A binder for this site on the TIGR03943 family protein from Sporomusa malonica had to cover exposed hydrophobic side chains while accommodating acidic groups right beside them. Hydrophobic surfaces favor burial, whereas carboxylates are costly to take out of water without a polar partner.

Target sequence: MTDINFTEVMFEVNSFPNDYVGKEIEITGFVLKDSTMTPTHFALAQYVIVCCSADASPYGLVCKYTTDYPADTWLTIRGTIQLEMQQNKNTTVVNVTTAESVPKPARPYIYPSM

Starting minibinder, 85 residues: GREIRVIEAKAKYRQSKDGSTRAAKVLIEAEDDGEPRYLFFIASVDKNGRALATELIKRYRVVATITVDKNGRARLTVRVFPLNN

Here is the predicted structure of the unmutated complex.
């Protein structure tokens, strides 16, 4: 996945998960966690500029994996898109099969594209 | 409130394979007191091809109307207002 494709992939998978169940995906981003996530779950995200050049919001996918990474670690992961039932709601999750630490990119942010 | 000048607004529509989910990406180029602004959001589109969205994006409130024709083309009308002062 390239910078050009990142926002398109996030739009497609988050908005239309049923079209992607069972598909393999490779994504690169940084580990983002909140206090509600279990130890086997983390978001893999990048910052997308959504207003002005100084403002950005994180966009990403929830990943499931047995390895626990520190927040802000940059990874490239491969896995399979799945739906996971949580509180009577299907949530999109990437079931990770491989993960590799990668250097923080020189440009660690994305401009949205059509 | 003061309305922000919209220079260009685009929407790209997509429907899921089984037709159960419909969404559009929206990208707005605007100008706030001489400063460029680029606003992005995703709107749910109903089964009749319509969305009326009010979005809070950082320091702005966006009011958008989206209409999608049978060929999947989206028409978009947007108004943008700063959030308070």
């Amino acid at each position: 996945m390239t910078d050009i494709n990142f926002t398109e992939v996030m739009f497609e998978v988050n908005s239309f998960p049923n079209d992607y169940v069972g598909k393999e995906i490779e994504i690169t981003g940084f580990v983002l966690k909140d206090s509600t996530m279990t130890p086997t779950h983390f978001a893999l995200a990048q910052y997308v500029i959504v207003c002005c050049s100084a403002d950005a919001s994180p966009y990403g996918l929830v990943c499931k994996y047995t390895t626990d990474y520190p927040a802000d670690t940059w990874l490239t992961i491969r896995g399979t898109i799945q739906l996971e039932m949580q509180q009577n709601k299907n949530t999109t999750v990437v079931n990770v099969t491989t993960a590799e630490s990668v250097p923080k990119p020189a440009r660690p942010y994305i401009y949205p594209s059509m | 409130g003061r309305e922000i000048r919209v220079i260009e607004a685009k929407a790209k529509y997509r429907q899921s394979k089984d037709g159960s989910t419909r969404a559009a990406k929206v990208l707005i180029e605007a100008e706030d007191d001489g400063e460029p602004r680029y606003l992005f959001f995703i709107a749910s589109v109903d089964k009749n091809g319509r969305a009326l969205a009010t979005e809070l994006i950082k320091r702005y409130r966006v009011v958008a109307t989206i209409t999608v024709d049978k060929n999947g083309r989206a028409r978009l009308t947007v108004r943008v207002f700063p959030l308070n002062n």

The structures and changes in binding described here were all predicted by computation, and none was measured.

In the starting model, the binder laid its strands against the target's helical residues Phe11 and Phe16 and its tail around Met114. Binder Arg14 formed salt bridges with target Glu12 and Asp19, while binder Tyr38 made a backbone-to-backbone hydrogen bond with Cys51 in a target loop. All substitutions below were in the binder.

## Candidate 1: positions 17, 23 and 27

In the variant combining p.Lys17Asn, p.Ala23Lys and p.Leu27Ile, the binder's predicted hold on the target was stronger than at the start. Loop residue 17 kept its backbone hydrogen bond to target Asp19. On strand 2, Lys23 lay against target Phe11 and Phe16 as alanine had, and Ile27 added target Ser113 to its contacts with Pro112 and Met114. Elsewhere, binder Lys12 gained a salt bridge with target Glu8. No substitution could be credited alone, and all three were carried forward.

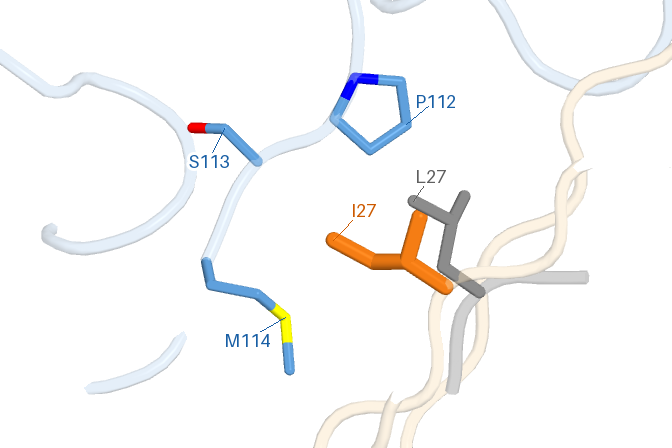
The p.Leu27Ile site beside target Pro112, Ser113 and Met114, with the old side chain gray, the new one orange and target residues blue. Only one of the repeated predictions is pictured each time, with dashes for its possible hydrogen bonds; a bond that most other predictions lack is treated as absent in the text.

## Candidate 2: position 23

Once p.Lys23Glu was made, the modelled interaction was weaker than in the best design so far. Glutamate kept contact with target Phe11 and gained a hydrogen bond to Ser15, but lost Phe16. Reduced aromatic coverage and a negative charge near an acidic surface probably outweighed the new bond. Lysine stayed.

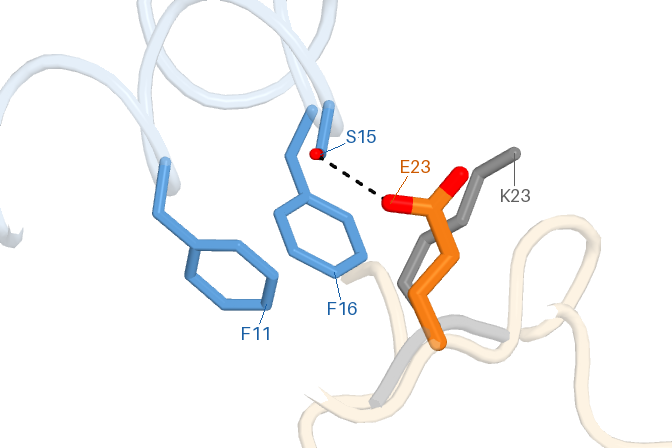
The p.Lys23Glu site with target Phe11, Ser15 and Phe16.

## Candidate 3: position 25

The p.Lys25Arg variant was predicted to bind about as strongly as the best design so far. On strand 2, arginine still touched target Phe11 and Met114 and hydrogen-bonded to the Ser113 backbone. The salt bridge with target Glu8 became a simple contact, suggesting that this pairing was dispensable. The substitution was not kept.

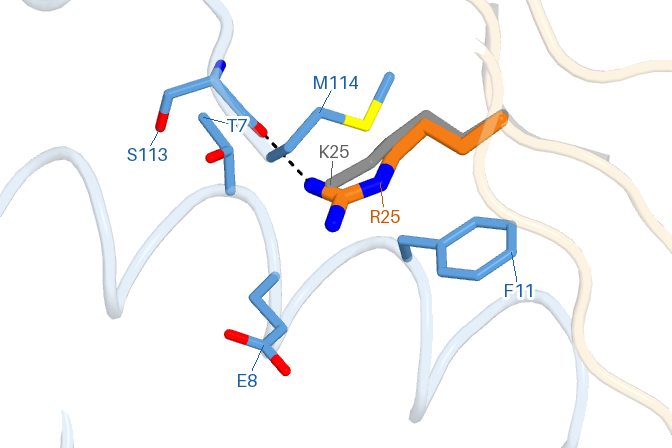
The p.Lys25Arg site with target Glu8, Phe11, Ser113 and Met114.

## Candidate 4: positions 11 and 16

With p.Ala11Trp and p.Ser16Arg, the binder's computed hold was far weaker, and both were dropped. Previously, Ala11 on strand 1 had only grazed target Met114, while loop residue Ser16 rested against target Phe16. The variant could not be placed reliably on the target, so no new contacts were available to explain the loss.

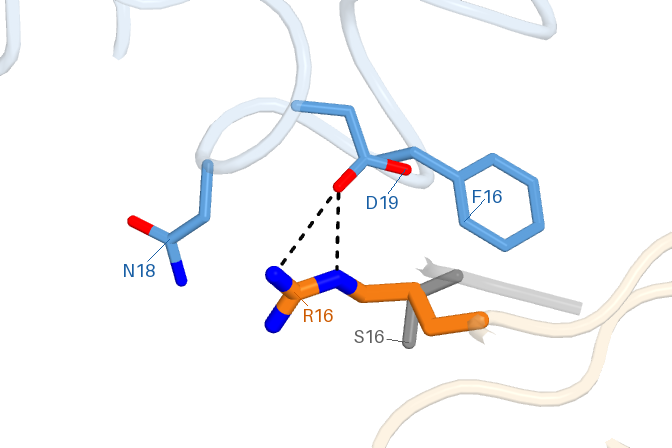
The p.Ser16Arg site with target Phe16, Asn18 and Asp19.

## Candidate 5: position 42

After p.Ile42Thr, the predicted interaction remained much as in the best design so far. Both side chains reached target Phe11 from strand 3. Threonine is smaller and more polar but shares isoleucine's branching near the backbone, which apparently sufficed here. Isoleucine was retained.

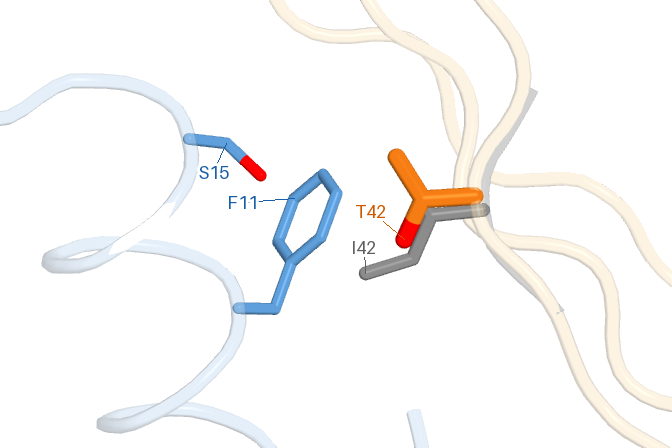
The p.Ile42Thr site with target Phe11 and Ser15.

## Candidate 6: positions 11 and 16

The variant carrying p.Ala11Tyr and p.Ser16Lys was predicted to bind far less strongly and was set aside. Lys16 kept contact with target Phe16 and formed a salt bridge with Asp19, but binder Asn17 lost its hold on that aspartate. Tyr11 found no consistent partner on the target. Side chains alternate sides along a strand, and binder residues 10 and 12 faced the target, so a ring at 11 may have crowded the binder's own fold. That would also fit candidate 4, although neither isolated the position.

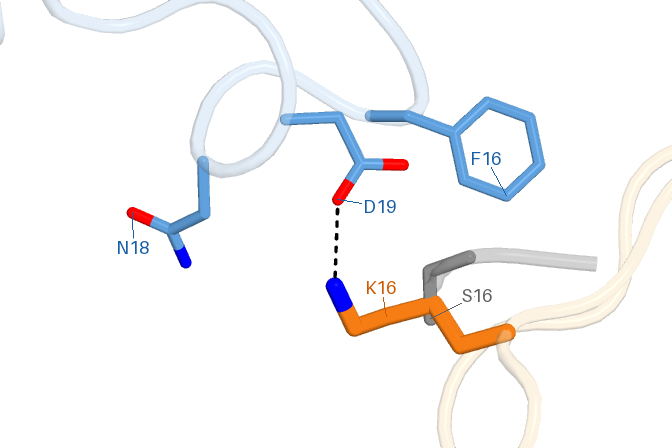
The p.Ser16Lys site with target Phe16, Asn18 and Asp19.

## Candidate 7: positions 15, 24 and 58

In the variant with p.Gln15Gly, p.Ala24Val and p.Lys58Glu, the modelled hold was far weaker. Loop residue Lys58 had touched target Val50, Cys51 and Asp55 and hydrogen-bonded to Ser57. Glutamate kept only Cys51 and brought its charge near Asp55, suggesting repulsion. Residue 15 still skimmed target Phe16, while residue 24 lost its faint contact with Phe11. Either strand substitution might also have disturbed the fold, and none of the three was kept.

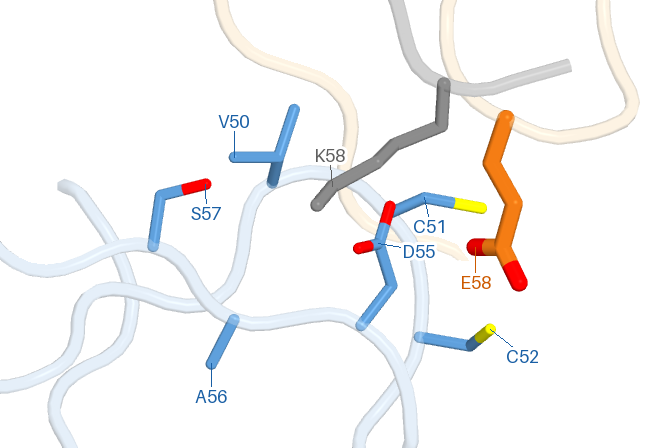
The p.Lys58Glu site with target Val50, Cys51, Asp55 and Ser57.

## Candidate 8: position 12

Once p.Lys12Arg was made, the computed interaction was essentially preserved. On strand 1, arginine retained the contact with target Met114 and the salt bridge to Glu8, and added a bridge to Glu12. Exposed ion pairs compete with water, which may explain why the addition brought no clear benefit. Lysine remained.

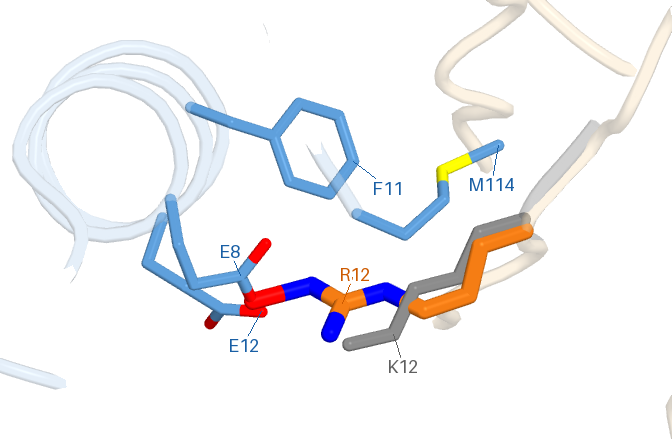
The p.Lys12Arg site with target Glu8, Glu12 and Met114.

## Candidate 9: position 50

The p.Arg50Lys variant was expected to bind about as strongly as the best design so far. Neither side chain on strand 4 engaged the target consistently, and the charge was conserved, so the interface presumably felt little difference. Arginine stayed.

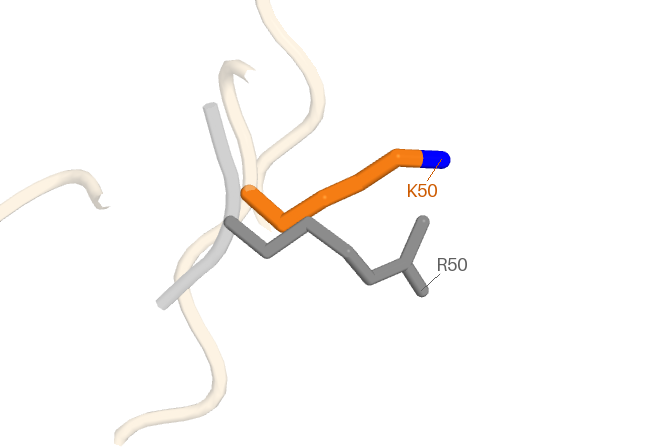
The p.Arg50Lys site, with no target residue near enough to draw.

## Candidate 10: positions 12 and 24

With p.Lys12Asn and p.Ala24Phe, the predicted hold was far weaker, and neither was adopted. Asn12 still touched target Met114 but lacked the salt bridge to Glu8, and Phe24 made no lasting target contact. Binder Lys23, Ile27 and Phe40 also lost target Phe11, Pro112 and Tyr59, respectively. Such scattered losses suggested that a bulky ring had distorted the sheet, though the missing charge could have contributed.

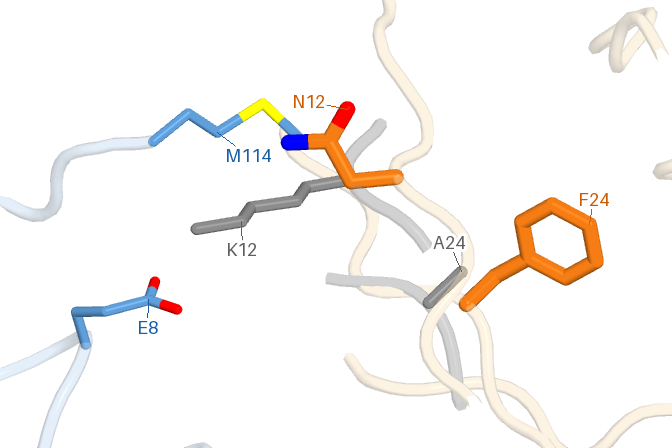
The p.Lys12Asn and p.Ala24Phe sites with target Glu8 and Met114.

## Candidate 11: position 14

Once p.Arg14Trp was made, the modelled interaction was severely undermined. From strand 1, arginine had lain against target Phe11 and Phe16 while pairing with Glu12 and Asp19. The variant had no dependable bound arrangement. Tryptophan offers hydrophobic surface but cannot form salt bridges, so lost charge, awkward bulk or both were likely responsible. Arginine was kept.

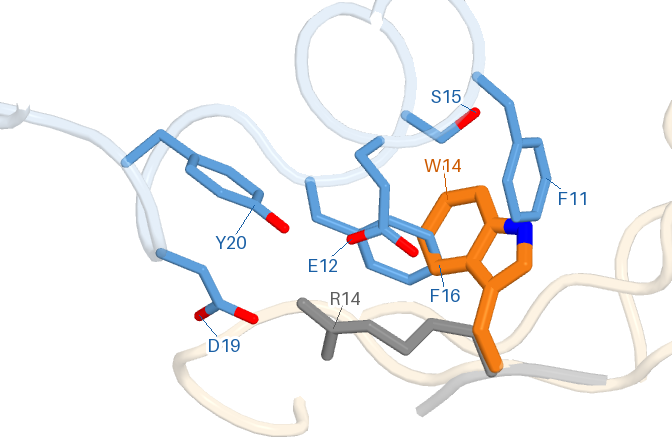
The p.Arg14Trp variant laid onto the earlier design's pose, with target Phe11, Glu12, Phe16 and Asp19.

## Candidate 12: position 17

For p.Asn17Arg, predicted binding was about level with the best design so far. The binder's backbone hydrogen bond to target Asp19 persisted, and arginine added a bond to that residue's backbone. It also approached the target's own Lys23, where repulsion may have cancelled any gain. Asparagine stayed.

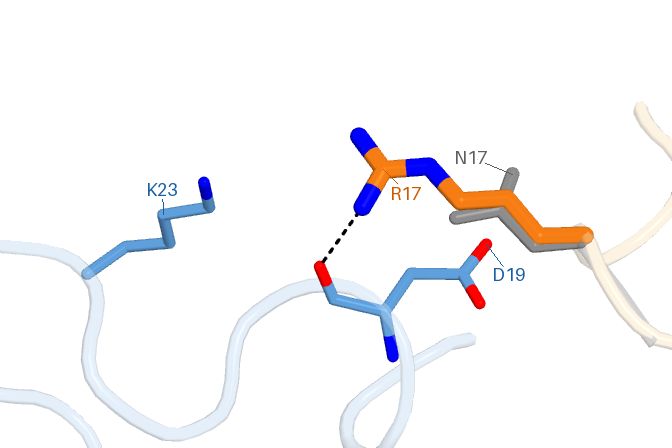
The p.Asn17Arg site with target Asp19 and target Lys23.

## Candidate 13: position 58

In the p.Lys58Ser variant, the computed hold was about unchanged. Serine gave up target Val50 and Ser57 but stayed against Cys51 and Asp55, hydrogen-bonding to the latter. A positive charge therefore seemed unnecessary at this loop position, although lysine was retained.

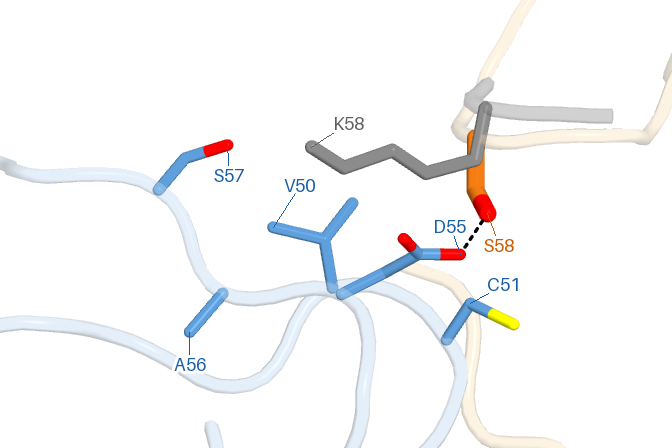
The p.Lys58Ser site with target Val50, Cys51, Asp55 and Ser57.

## Candidate 14: positions 14, 16 and 37

After p.Arg14Ala, p.Ser16Leu and p.Arg37Met, the predicted interaction was greatly weakened, and all three were discarded. Arg14 had spanned the target's aromatic and acidic patch, Ser16 had touched target Phe16, and Arg37 on strand 3 had met target Cys51 and Cys52. No trustworthy placement emerged for the variant. Given candidate 11, losing Arg14 was a plausible cause, but its share could not be separated.

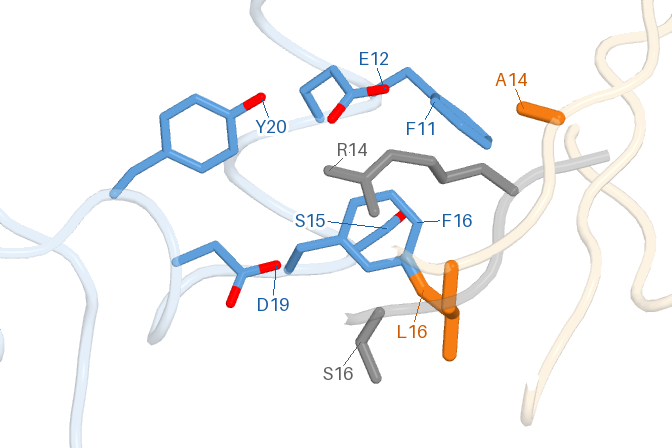
The p.Arg14Ala and p.Ser16Leu sites with target Phe11, Glu12, Phe16 and Asp19.

## Candidate 15: position 40

The p.Phe40Pro variant was predicted to bind more strongly and became the best design so far. On strand 3, proline kept target Pro112 and exchanged Tyr59 for Val50. Binder Tyr38 also reached target Pro112, while binder Lys58 lost its hydrogen bond to Ser57. Proline often disrupts strands because it lacks a backbone amide hydrogen, but here its compact ring may have let the strand settle against the target's loops.

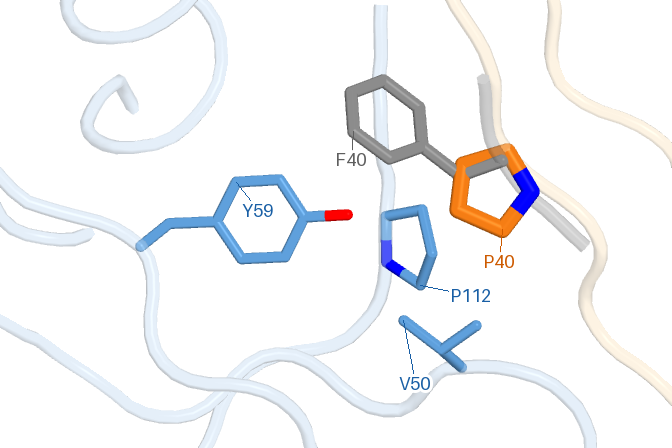
The p.Phe40Pro site with target Val50, Tyr59 and Pro112.

## Candidate 16: position 27

In the p.Ile27Gln variant, the modelled hold was weaker. Isoleucine had nestled against target Pro112, Ser113 and Met114, whereas glutamine merely brushed Pro112. A flexible, polar side chain probably suited this largely nonpolar tail less well than a branched hydrocarbon. Isoleucine stayed.

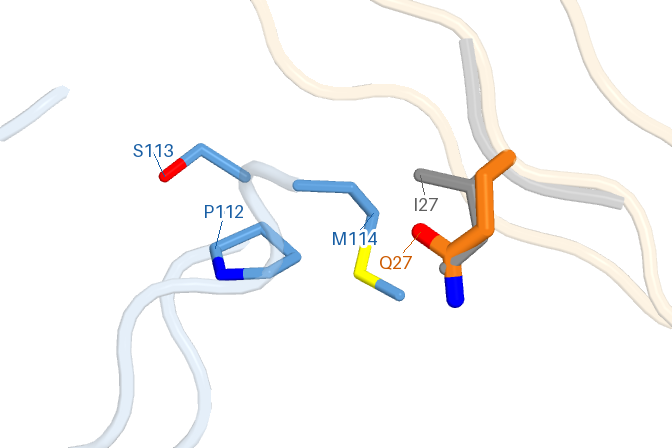
The p.Ile27Gln site with target Pro112, Ser113 and Met114.

## Candidate 17: positions 23, 25 and 36

Once p.Lys23Arg, p.Lys25Leu and p.Pro36Glu were made, the computed interaction stayed about the same. Arg23 preserved the contacts with target Phe11 and Phe16. Leu25 kept target Phe11 and Met114 and gained Thr7, but lost the hydrogen bond to Ser113. Residue 36 on strand 3 still only grazed target Cys51. The substitutions could have been individually neutral or have offset one another, and none was carried forward.

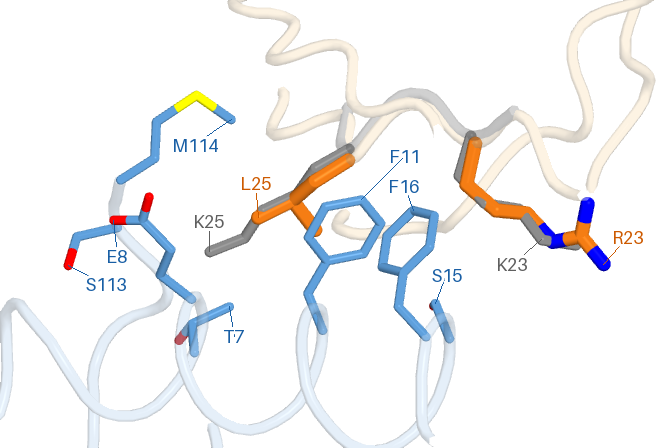
The p.Lys25Leu and p.Lys23Arg sites with target Thr7, Phe11, Phe16 and Met114.

## Candidate 18: positions 25 and 72

The variant with p.Lys25Leu and p.Gly72Asp was predicted to bind more strongly than the best design so far, and both were kept. Leucine gave up the bond to the target's Ser113 backbone but touched Thr7 and Glu8 as well as Phe11 and Met114. Binder Lys12 gained a salt bridge with target Glu12. Residue 72 on strand 6 had no stable target contact before or after. Better hydrophobic packing was plausible, but leucine had also appeared in candidate 17 without a net gain, so the credit belonged to the pair.

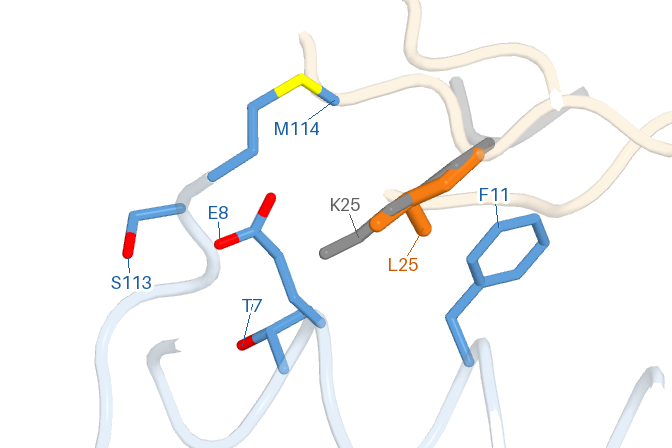
The p.Lys25Leu site with target Thr7, Glu8, Phe11, Ser113 and Met114.

## What the predictions favored

Candidate 18 was the best design overall, with predicted binding far better than at the start. It carried p.Lys17Asn, p.Ala23Lys, p.Lys25Leu, p.Leu27Ile, p.Phe40Pro and p.Gly72Asp.

Final sequence: GREIRVIEAKAKYRQSNDGSTRKALVIIEAEDDGEPRYLPFIASVDKNGRALATELIKRYRVVATITVDKNDRARLTVRVFPLNN

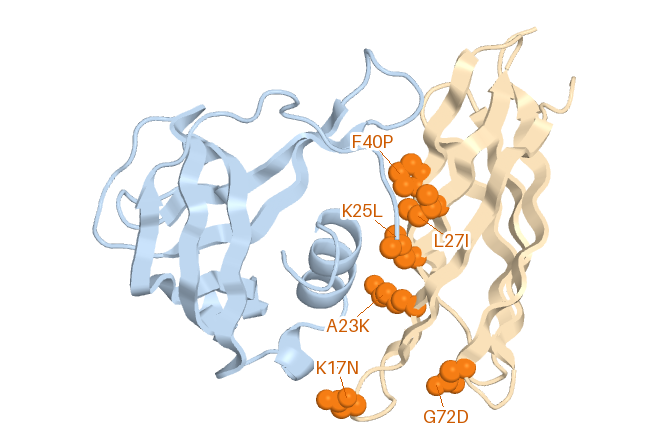
The final complex, with the target pale blue, the binder pale orange and side chains that differ from the start as orange spheres.

The predictions favored long, basic side chains facing the target's aromatic and acidic patch. Binder Arg14 served both chemistries, Lys23 covered the phenylalanines, and either lysine or arginine at 12 paired with nearby glutamate. Toward the target's tail and loops, the preferred design used compact nonpolar residues: Ile27, Pro40 and, less certainly, Leu25. Backbone hydrogen bonds from binder residues 17 and 38 completed the interface, while positions 42 and 58 tolerated small polar replacements.

The models argued against tryptophan at binder position 14, glutamate at 23 and glutamine at 27. With less certainty, because these substitutions came in combinations, they also discouraged removing the charge at 12 or 14, placing an acid at 58 near target Asp55, and enlarging the binder's small residues at 11, 16 and 24.